The target is a DUF2180 family protein: MKMKCYICKEQGKDTDAVAICIVCGMGVCMEHLVREEVPLWKGDYPFPARKMKKTVPRILCVICHEAYQEE

The starting antibody Fv, with its heavy (H:) and light (L:) chains each numbered sequentially, is: VH: QVQLQQSGPRLVRPSQTLSLTCAISGDSTGVVIIKQSWIRQSPSRGLEWLGRTTLLFGQRNDYAVSVKSRITVNPDTSRNQFTLQLNSVTPEDTALYYCAREDILAKNGKPTRKFYWGQGTLVTVSS VL: QSALTQPASVSGSPGQSITISCTGTSSDVGYHNSVNWYQQHPDKAPKVLLYEVSKHASGVSSRFSGSKSGNTASLTISGLQAEDQADYHCSSLARDRTWVFGGGTKLTVL

All structures and binding outcomes here are computed predictions, and none has been measured in an experiment.

What happens when H:G109E in CDR-H3 is combined with L:L93H in CDR-L3? The modelled interface deteriorates sharply. In the starting design, the backbone of H:G109 hydrogen-bonds to the backbone of target R35, and L:L93 rests against target E70. The mutant has no reliable placement on the target. An added acid may be unwelcome on this glutamate-rich surface, but its effect cannot be separated from the loss of the leucine. The starting sequence remains the working design.

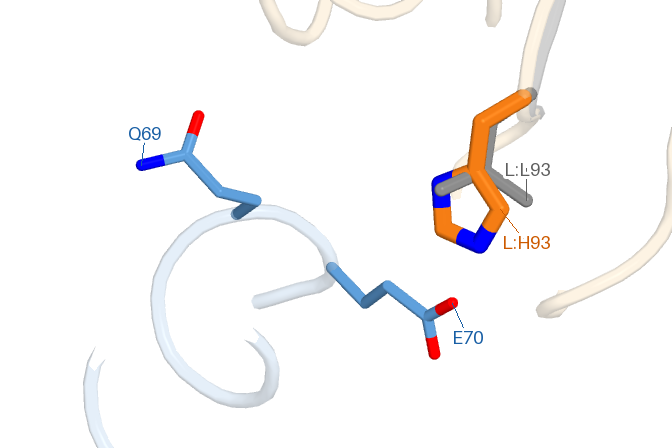
L:L93H is overlaid on the earlier design's pose near target Q69 and E70, with the old side chain gray, the new one orange and the target's residues blue. These views use one predicted model apiece and draw its polar contacts as dashes; the description keeps to bonds found in a majority of the models.

How does L:S34L, in CDR-L1, fare? Predicted binding is much weaker. The serine only grazes target Q69, and with leucine the Fv cannot be positioned with confidence. The larger side chain may be hard to accommodate in this version of the interface, though so faint an original contact explains little.

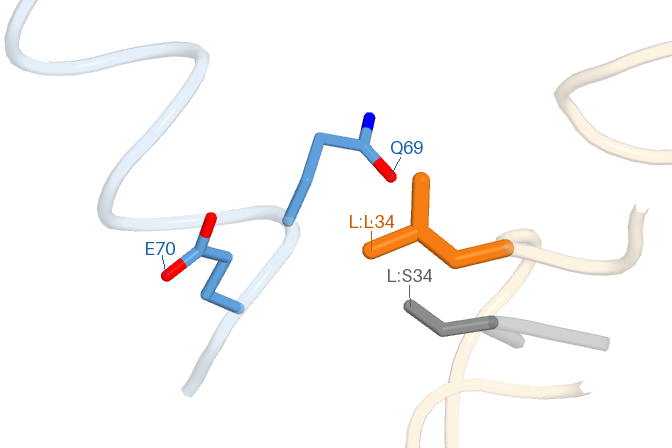
L:S34L is shown beside target Q69 and E70.

What if CDR-H1 takes H:V31Q and H:V32N while CDR-L3 takes L:L93I? The modelled interface deteriorates badly. H:V31 hardly reaches target Q11, but H:V32 sits on a hydrophobic patch formed by target I7, V62 and I63. An asparagine there would bring a polar amide against side chains that cannot hydrogen-bond with it. That is a plausible cost, although three mutations and an uncertain pose leave the cause open.

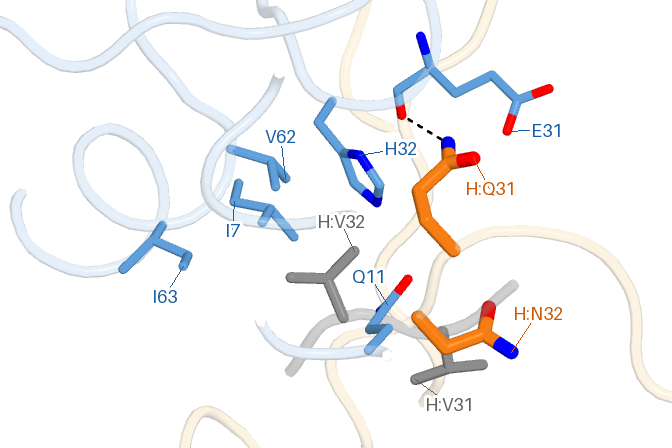
H:V32N and H:V31Q appear with target I7, Q11, E31, H32, V62 and I63.

Does it matter if a CDR-H3 leucine becomes its isomer, as in H:L105I? It does, and predicted binding is weaker. The leucine makes only glancing contact with target V62, and the mutant yields no dependable pose. The contacts do not explain the loss. Isoleucine branches closer to the backbone, so an effect on the loop's shape is one possibility.

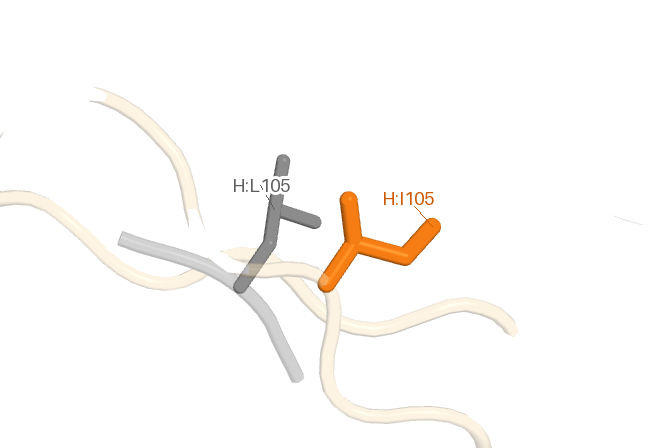
H:L105I is shown with no target residue near enough to be drawn.

What does a positive charge do in CDR-L3, with L:L93K? The modelled interface deteriorates. Where leucine lies against target E70, lysine forms a salt bridge with it and a hydrogen bond to its backbone. Meanwhile, L:H32 loses its packing against target E71. A charged group must shed water to enter an interface, and the new bonds may not repay both that cost and the lost packing.

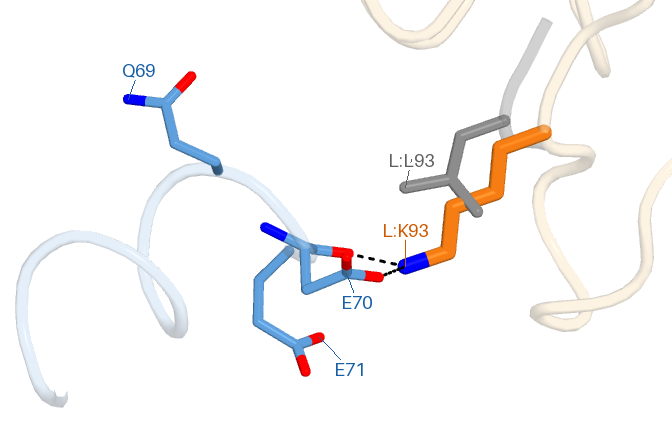
L:L93K is drawn with target Q69, E70 and E71.

And what about a neutral amide at the same position, L:L93N? Predicted binding is far weaker. No trustworthy pose shows what replaces the leucine's contact with target E70. Both single substitutions here have lost to leucine, which suggests that nonpolar bulk matters. Lysine's long carbon chain could preserve some of it, while the short asparagine offers little.

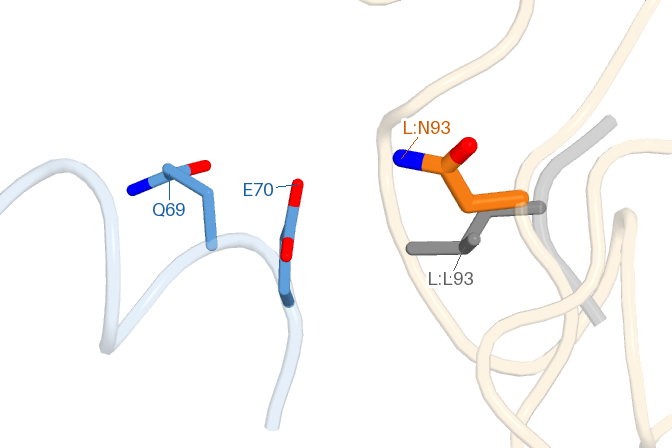
L:L93N is laid onto the earlier design's pose next to target Q69 and E70.

How does histidine compare with arginine in the CDR-H3 mutant H:R113H? The modelled interface suffers a large deterioration. H:R113 forms a salt bridge with target E66, and without it the Fv's placement becomes uncertain. Histidine is shorter and mostly uncharged at neutral pH, so it probably supplies neither the reach nor the charge for that pairing.

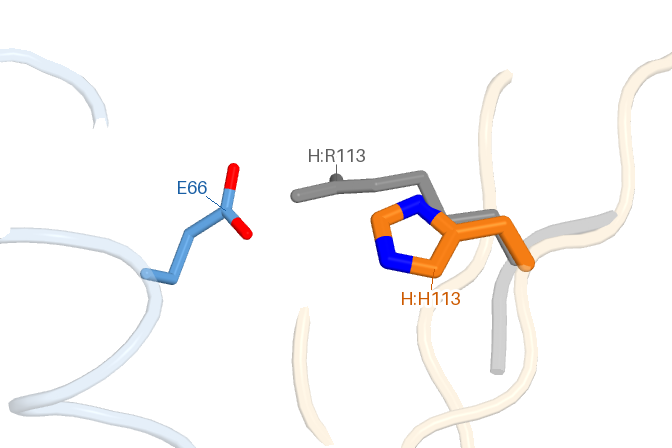
H:R113H is superimposed on the earlier design's pose, with target E66.

What comes of changing three loops at once, with H:L56V in CDR-H2, H:G109Y in CDR-H3 and L:H32N in CDR-L1? The mutant is predicted to bind much more weakly. Beforehand, H:L56 brushes target I63, H:G109 makes its backbone bond to target R35, and L:H32 lies against target E70 and E71. Afterwards, the pose is too doubtful to read. The bulky tyrosine or the loss of the histidine ring could contribute, but none of the mutations is tested alone.

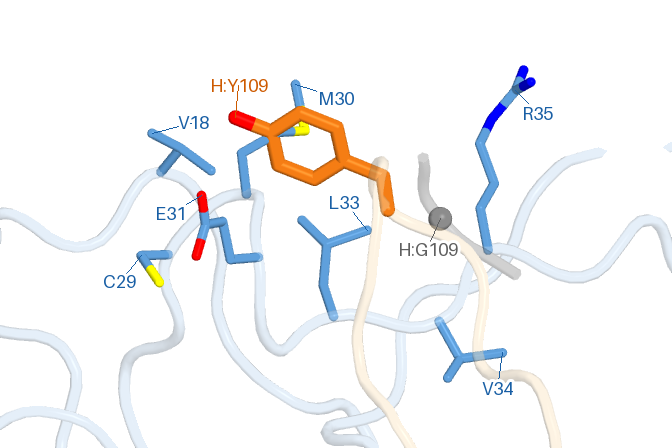
H:G109Y is placed on the earlier design's pose among target residues including M30, L33, V34 and R35.

What follows from putting H:G109S and H:P111A together in CDR-H3? The modelled interface improves, and this mutant becomes the working design. Serine keeps the backbone bond to target R35, and alanine, like proline, contacts target V34 and H65. The new contacts arise in the light chain, where L:S34 hydrogen-bonds to the backbone of target Q69 and L:E52 settles against the same residue. Glycine and proline both have unusual backbone preferences, so replacing them may let the Fv seat itself differently. The credit belongs to the pair.

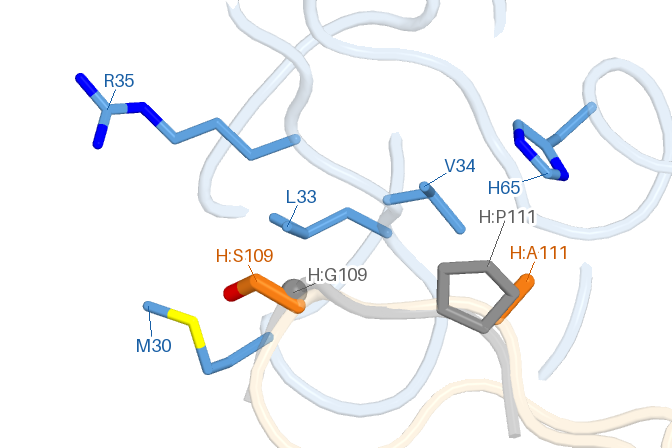
H:G109S and H:P111A are shown with target M30, L33, V34, R35 and H65.

What does L:S34L do on this background? Predicted binding is stronger, and the leucine is kept. It trades the serine's hydrogen bond to the backbone of target Q69 for packing against target Q69 and E70, whose side chains have nonpolar stretches below their polar tips. The same mutation is very harmful in the starting design, so its value depends on the two CDR-H3 changes, perhaps because they alter how the light chain meets the target helix.

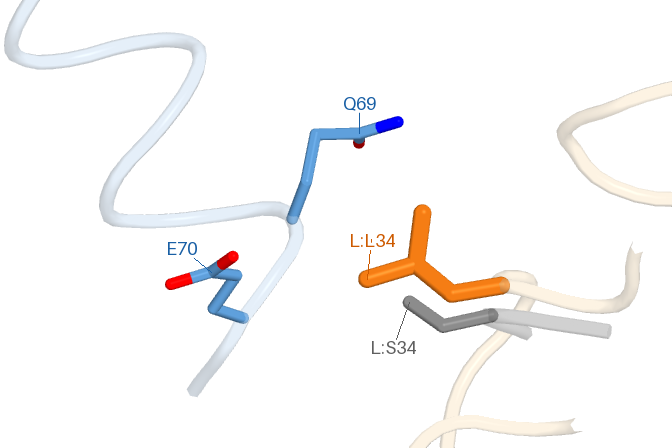
L:S34L appears alongside target Q69 and E70.

How does an arginine nearby in CDR-L1, L:H32R, affect the complex? The modelled interface deteriorates, so histidine stays. In the working design, L:H32 leans on target E70 and hydrogen-bonds to its backbone. Arginine moves both interactions to target E71. That residue ends the chain and lies outside the helix, so it may be a less firm anchor.

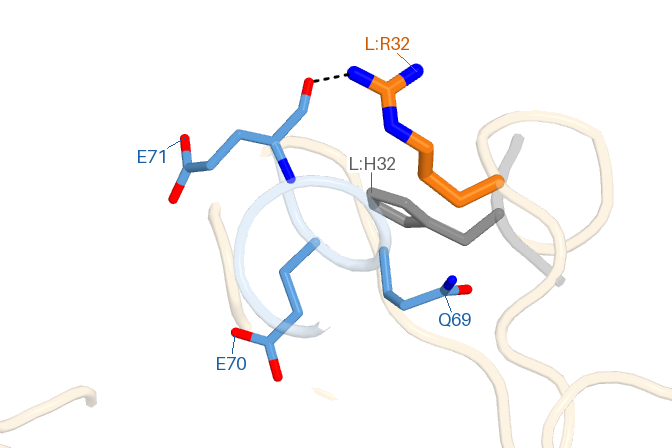
L:H32R is pictured with target Q69, E70 and E71.

Where does one mutation in each heavy-chain CDR lead, with H:K35Y, H:R52K and H:K110W? It leads to far weaker predicted binding. H:K35 forms salt bridges with target E66 and E70, H:R52 pairs with target E70, and H:K110 merely skims target L33 and V34. The mutant cannot be placed reliably. Tyrosine removes a charge and lysine lacks arginine's broad bonding group, so disrupted salt bridges are a likely cause, though the tryptophan may share the blame.

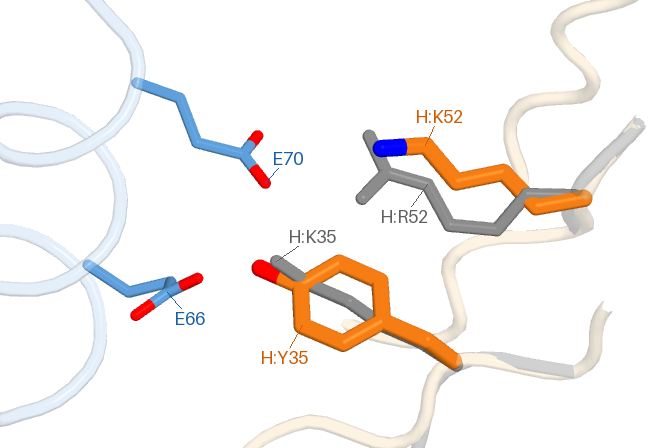
H:K35Y and H:R52K are overlaid on the earlier design's pose beside target E66 and E70.

What is the effect of H:I104N in CDR-H3? The modelled interface deteriorates severely. Isoleucine and asparagine both touch target V62 and E66 only lightly, but their neighbours' contacts change. H:A106 leaves target H32, H:S109 loses its backbone bond to target R35, and H:E102 comes close to target E66, where like charges repel. The isoleucine therefore seems to support the loop's shape, a role that its own target contacts would not reveal.

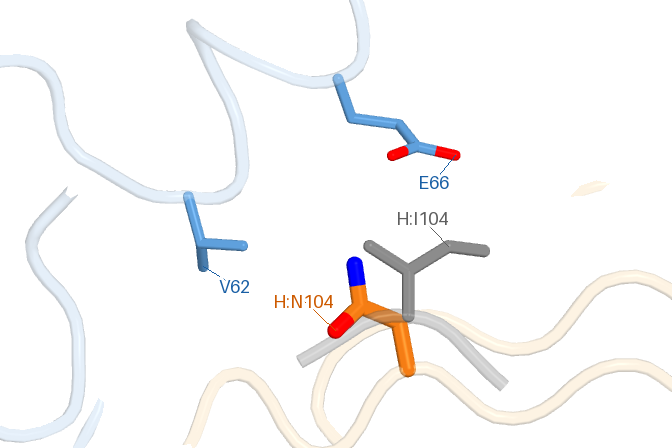
H:I104N is drawn near target V62 and E66.

How do H:F57H in CDR-H2, H:I104H in CDR-H3 and L:H32F in CDR-L1 behave together? Binding is predicted to be much weaker. In the working design, H:F57 covers target E10 and I63, H:I104 lies at the edge of target V62 and E66, and L:H32 bonds to the backbone of target E70. The mutant makes two hydrophobic positions more polar and puts in a light-chain ring that cannot hydrogen-bond. Any of these could hurt, and there is no credible pose to help distinguish them.

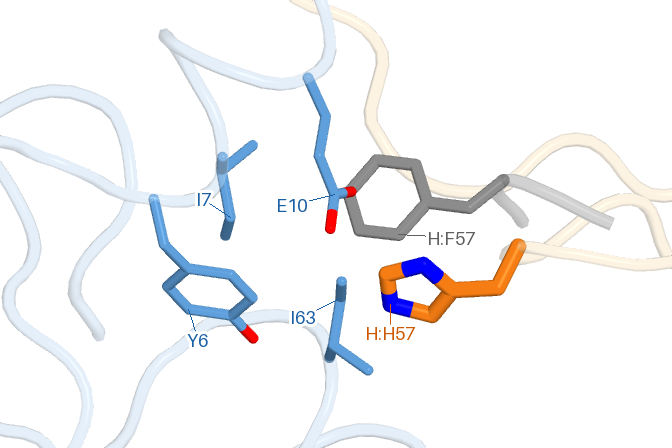
H:F57H is shown with target Y6, I7, E10 and I63.

What if H:K110I and H:A111K shift a lysine one step along CDR-H3, while L:Y31R changes CDR-L1? The modelled interface improves, and all three mutations enter the working design. Just before this change, H:A111 is only in light contact with target V34 and H65. The lysine there lies along target V34, V62 and H65, hydrogen-bonds to target H65 and Q69, and forms a salt bridge with target E66, using both its carbon chain and its charged tip.

L:R31 bonds to the backbone of target E71, a residue the tyrosine scarcely reaches, and H:R113 gains a hydrogen bond to target Q69. H:I110 makes no consistent contact, giving up the old lysine's faint touch on target L33 and V34. The contacts point to H:K111 as a likely contributor, but no mutant isolates it.

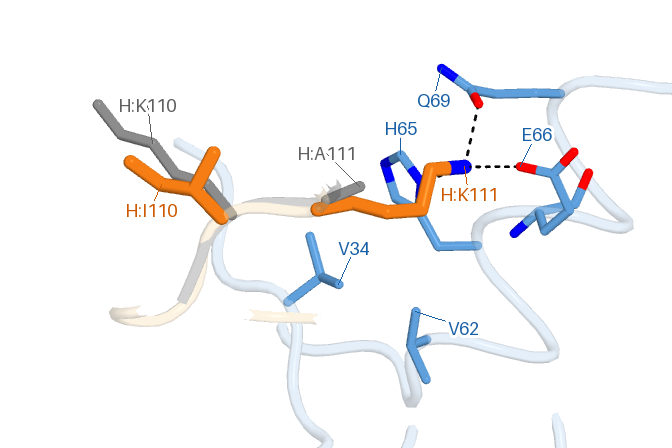
H:A111K and H:K110I appear with target V34, V62, H65, E66 and Q69.

What results from H:I33V in CDR-H1 along with H:L105Q and H:S109T in CDR-H3? Predicted binding is essentially unchanged, and the working design stands. Valine retains the isoleucine's contact with target I63 but not with target E66, and H:L56 also loses its packing against target I63. Threonine keeps the backbone bond to target R35 and adds contact with target L33, while glutamine, like leucine, only brushes target V62. The gain and the losses may roughly cancel.

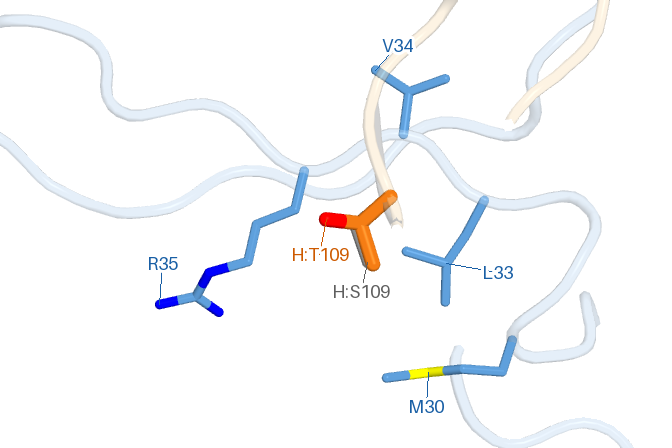
H:S109T is pictured beside target M30, L33, V34 and R35.

How does the design respond to H:A106I and H:S109Q in CDR-H3, together with the reversion L:R31Y? Its modelled interface deteriorates, and the mutations are not kept. Isoleucine adds target E31 and V62 to the alanine's contact with target H32. Glutamine spreads over target M30, L33 and R35 while keeping the backbone bond. However, tyrosine loses the arginine's hydrogen bond to target E71, and H:V32 exchanges its contact with target I63 for one with target H32. The added packing may be worth less than the interactions lost, although the three effects cannot be separated.

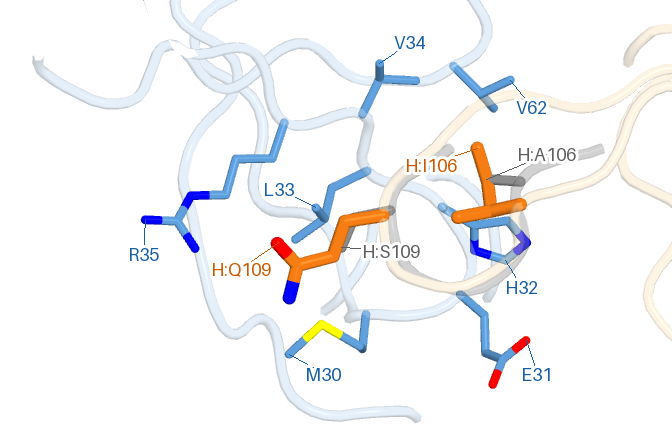
H:A106I and H:S109Q are shown with target residues including M30, E31, H32, L33, R35 and V62.

The best design of the series carries H:G109S, H:K110I, H:P111K, L:Y31R and L:S34L. Its interface is modelled with confidence, and its predicted binding is far stronger than that of the start. Its sequence is: VH: QVQLQQSGPRLVRPSQTLSLTCAISGDSTGVVIIKQSWIRQSPSRGLEWLGRTTLLFGQRNDYAVSVKSRITVNPDTSRNQFTLQLNSVTPEDTALYYCAREDILAKNSIKTRKFYWGQGTLVTVSS VL: QSALTQPASVSGSPGQSITISCTGTSSDVGRHNLVNWYQQHPDKAPKVLLYEVSKHASGVSSRFSGSKSGNTASLTISGLQAEDQADYHCSSLARDRTWVFGGGTKLTVL

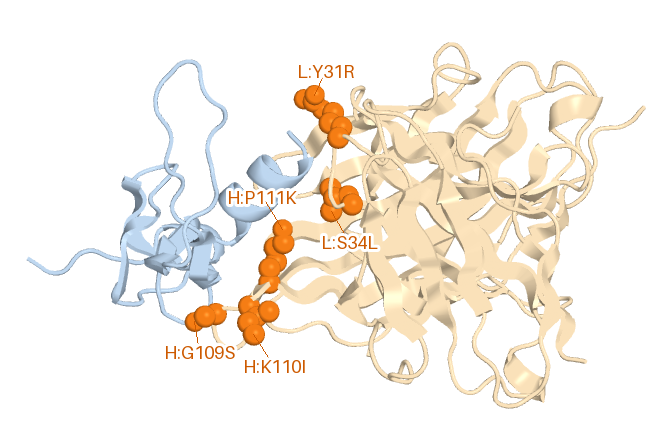
The whole final complex is shown with the target pale blue, the binder pale orange and the side chains that differ from the start as orange spheres.

What, then, does this target want from a binder? The predictions favor well-placed positive charges around its acidic C-terminal helix. H:K35, H:K111 and H:R113 pair with target E66, while H:K35, H:R52 and L:R97 pair with target E70. Hydrogen bonds surround these pairs, running from H:K111, H:R113 and L:E52 to target Q69, and from L:R31 to the backbone of target E71.

They also favor close packing. Hydrophobic H:V32, H:I33, H:L56 and H:F57 gather on the patch around target I63, and L:L34, L:L93 and the ring of L:H32 lie against target E70. In CDR-H3, they favor isoleucine at H:104 and a backbone at H:109 that bonds to target R35, as it does with serine or threonine. Leucine at L:34 helps only once that loop's glycine and proline have been replaced.

The predictions disfavor giving up the salt-bridging side chains, putting asparagine at H:104 or L:93, and adding a positive charge at L:32 or L:93 simply because a glutamate is near. Even residues that hardly meet the target, such as H:I104 and H:L105, call for care, and extra contacts appear worthwhile only when they outweigh the ones they displace.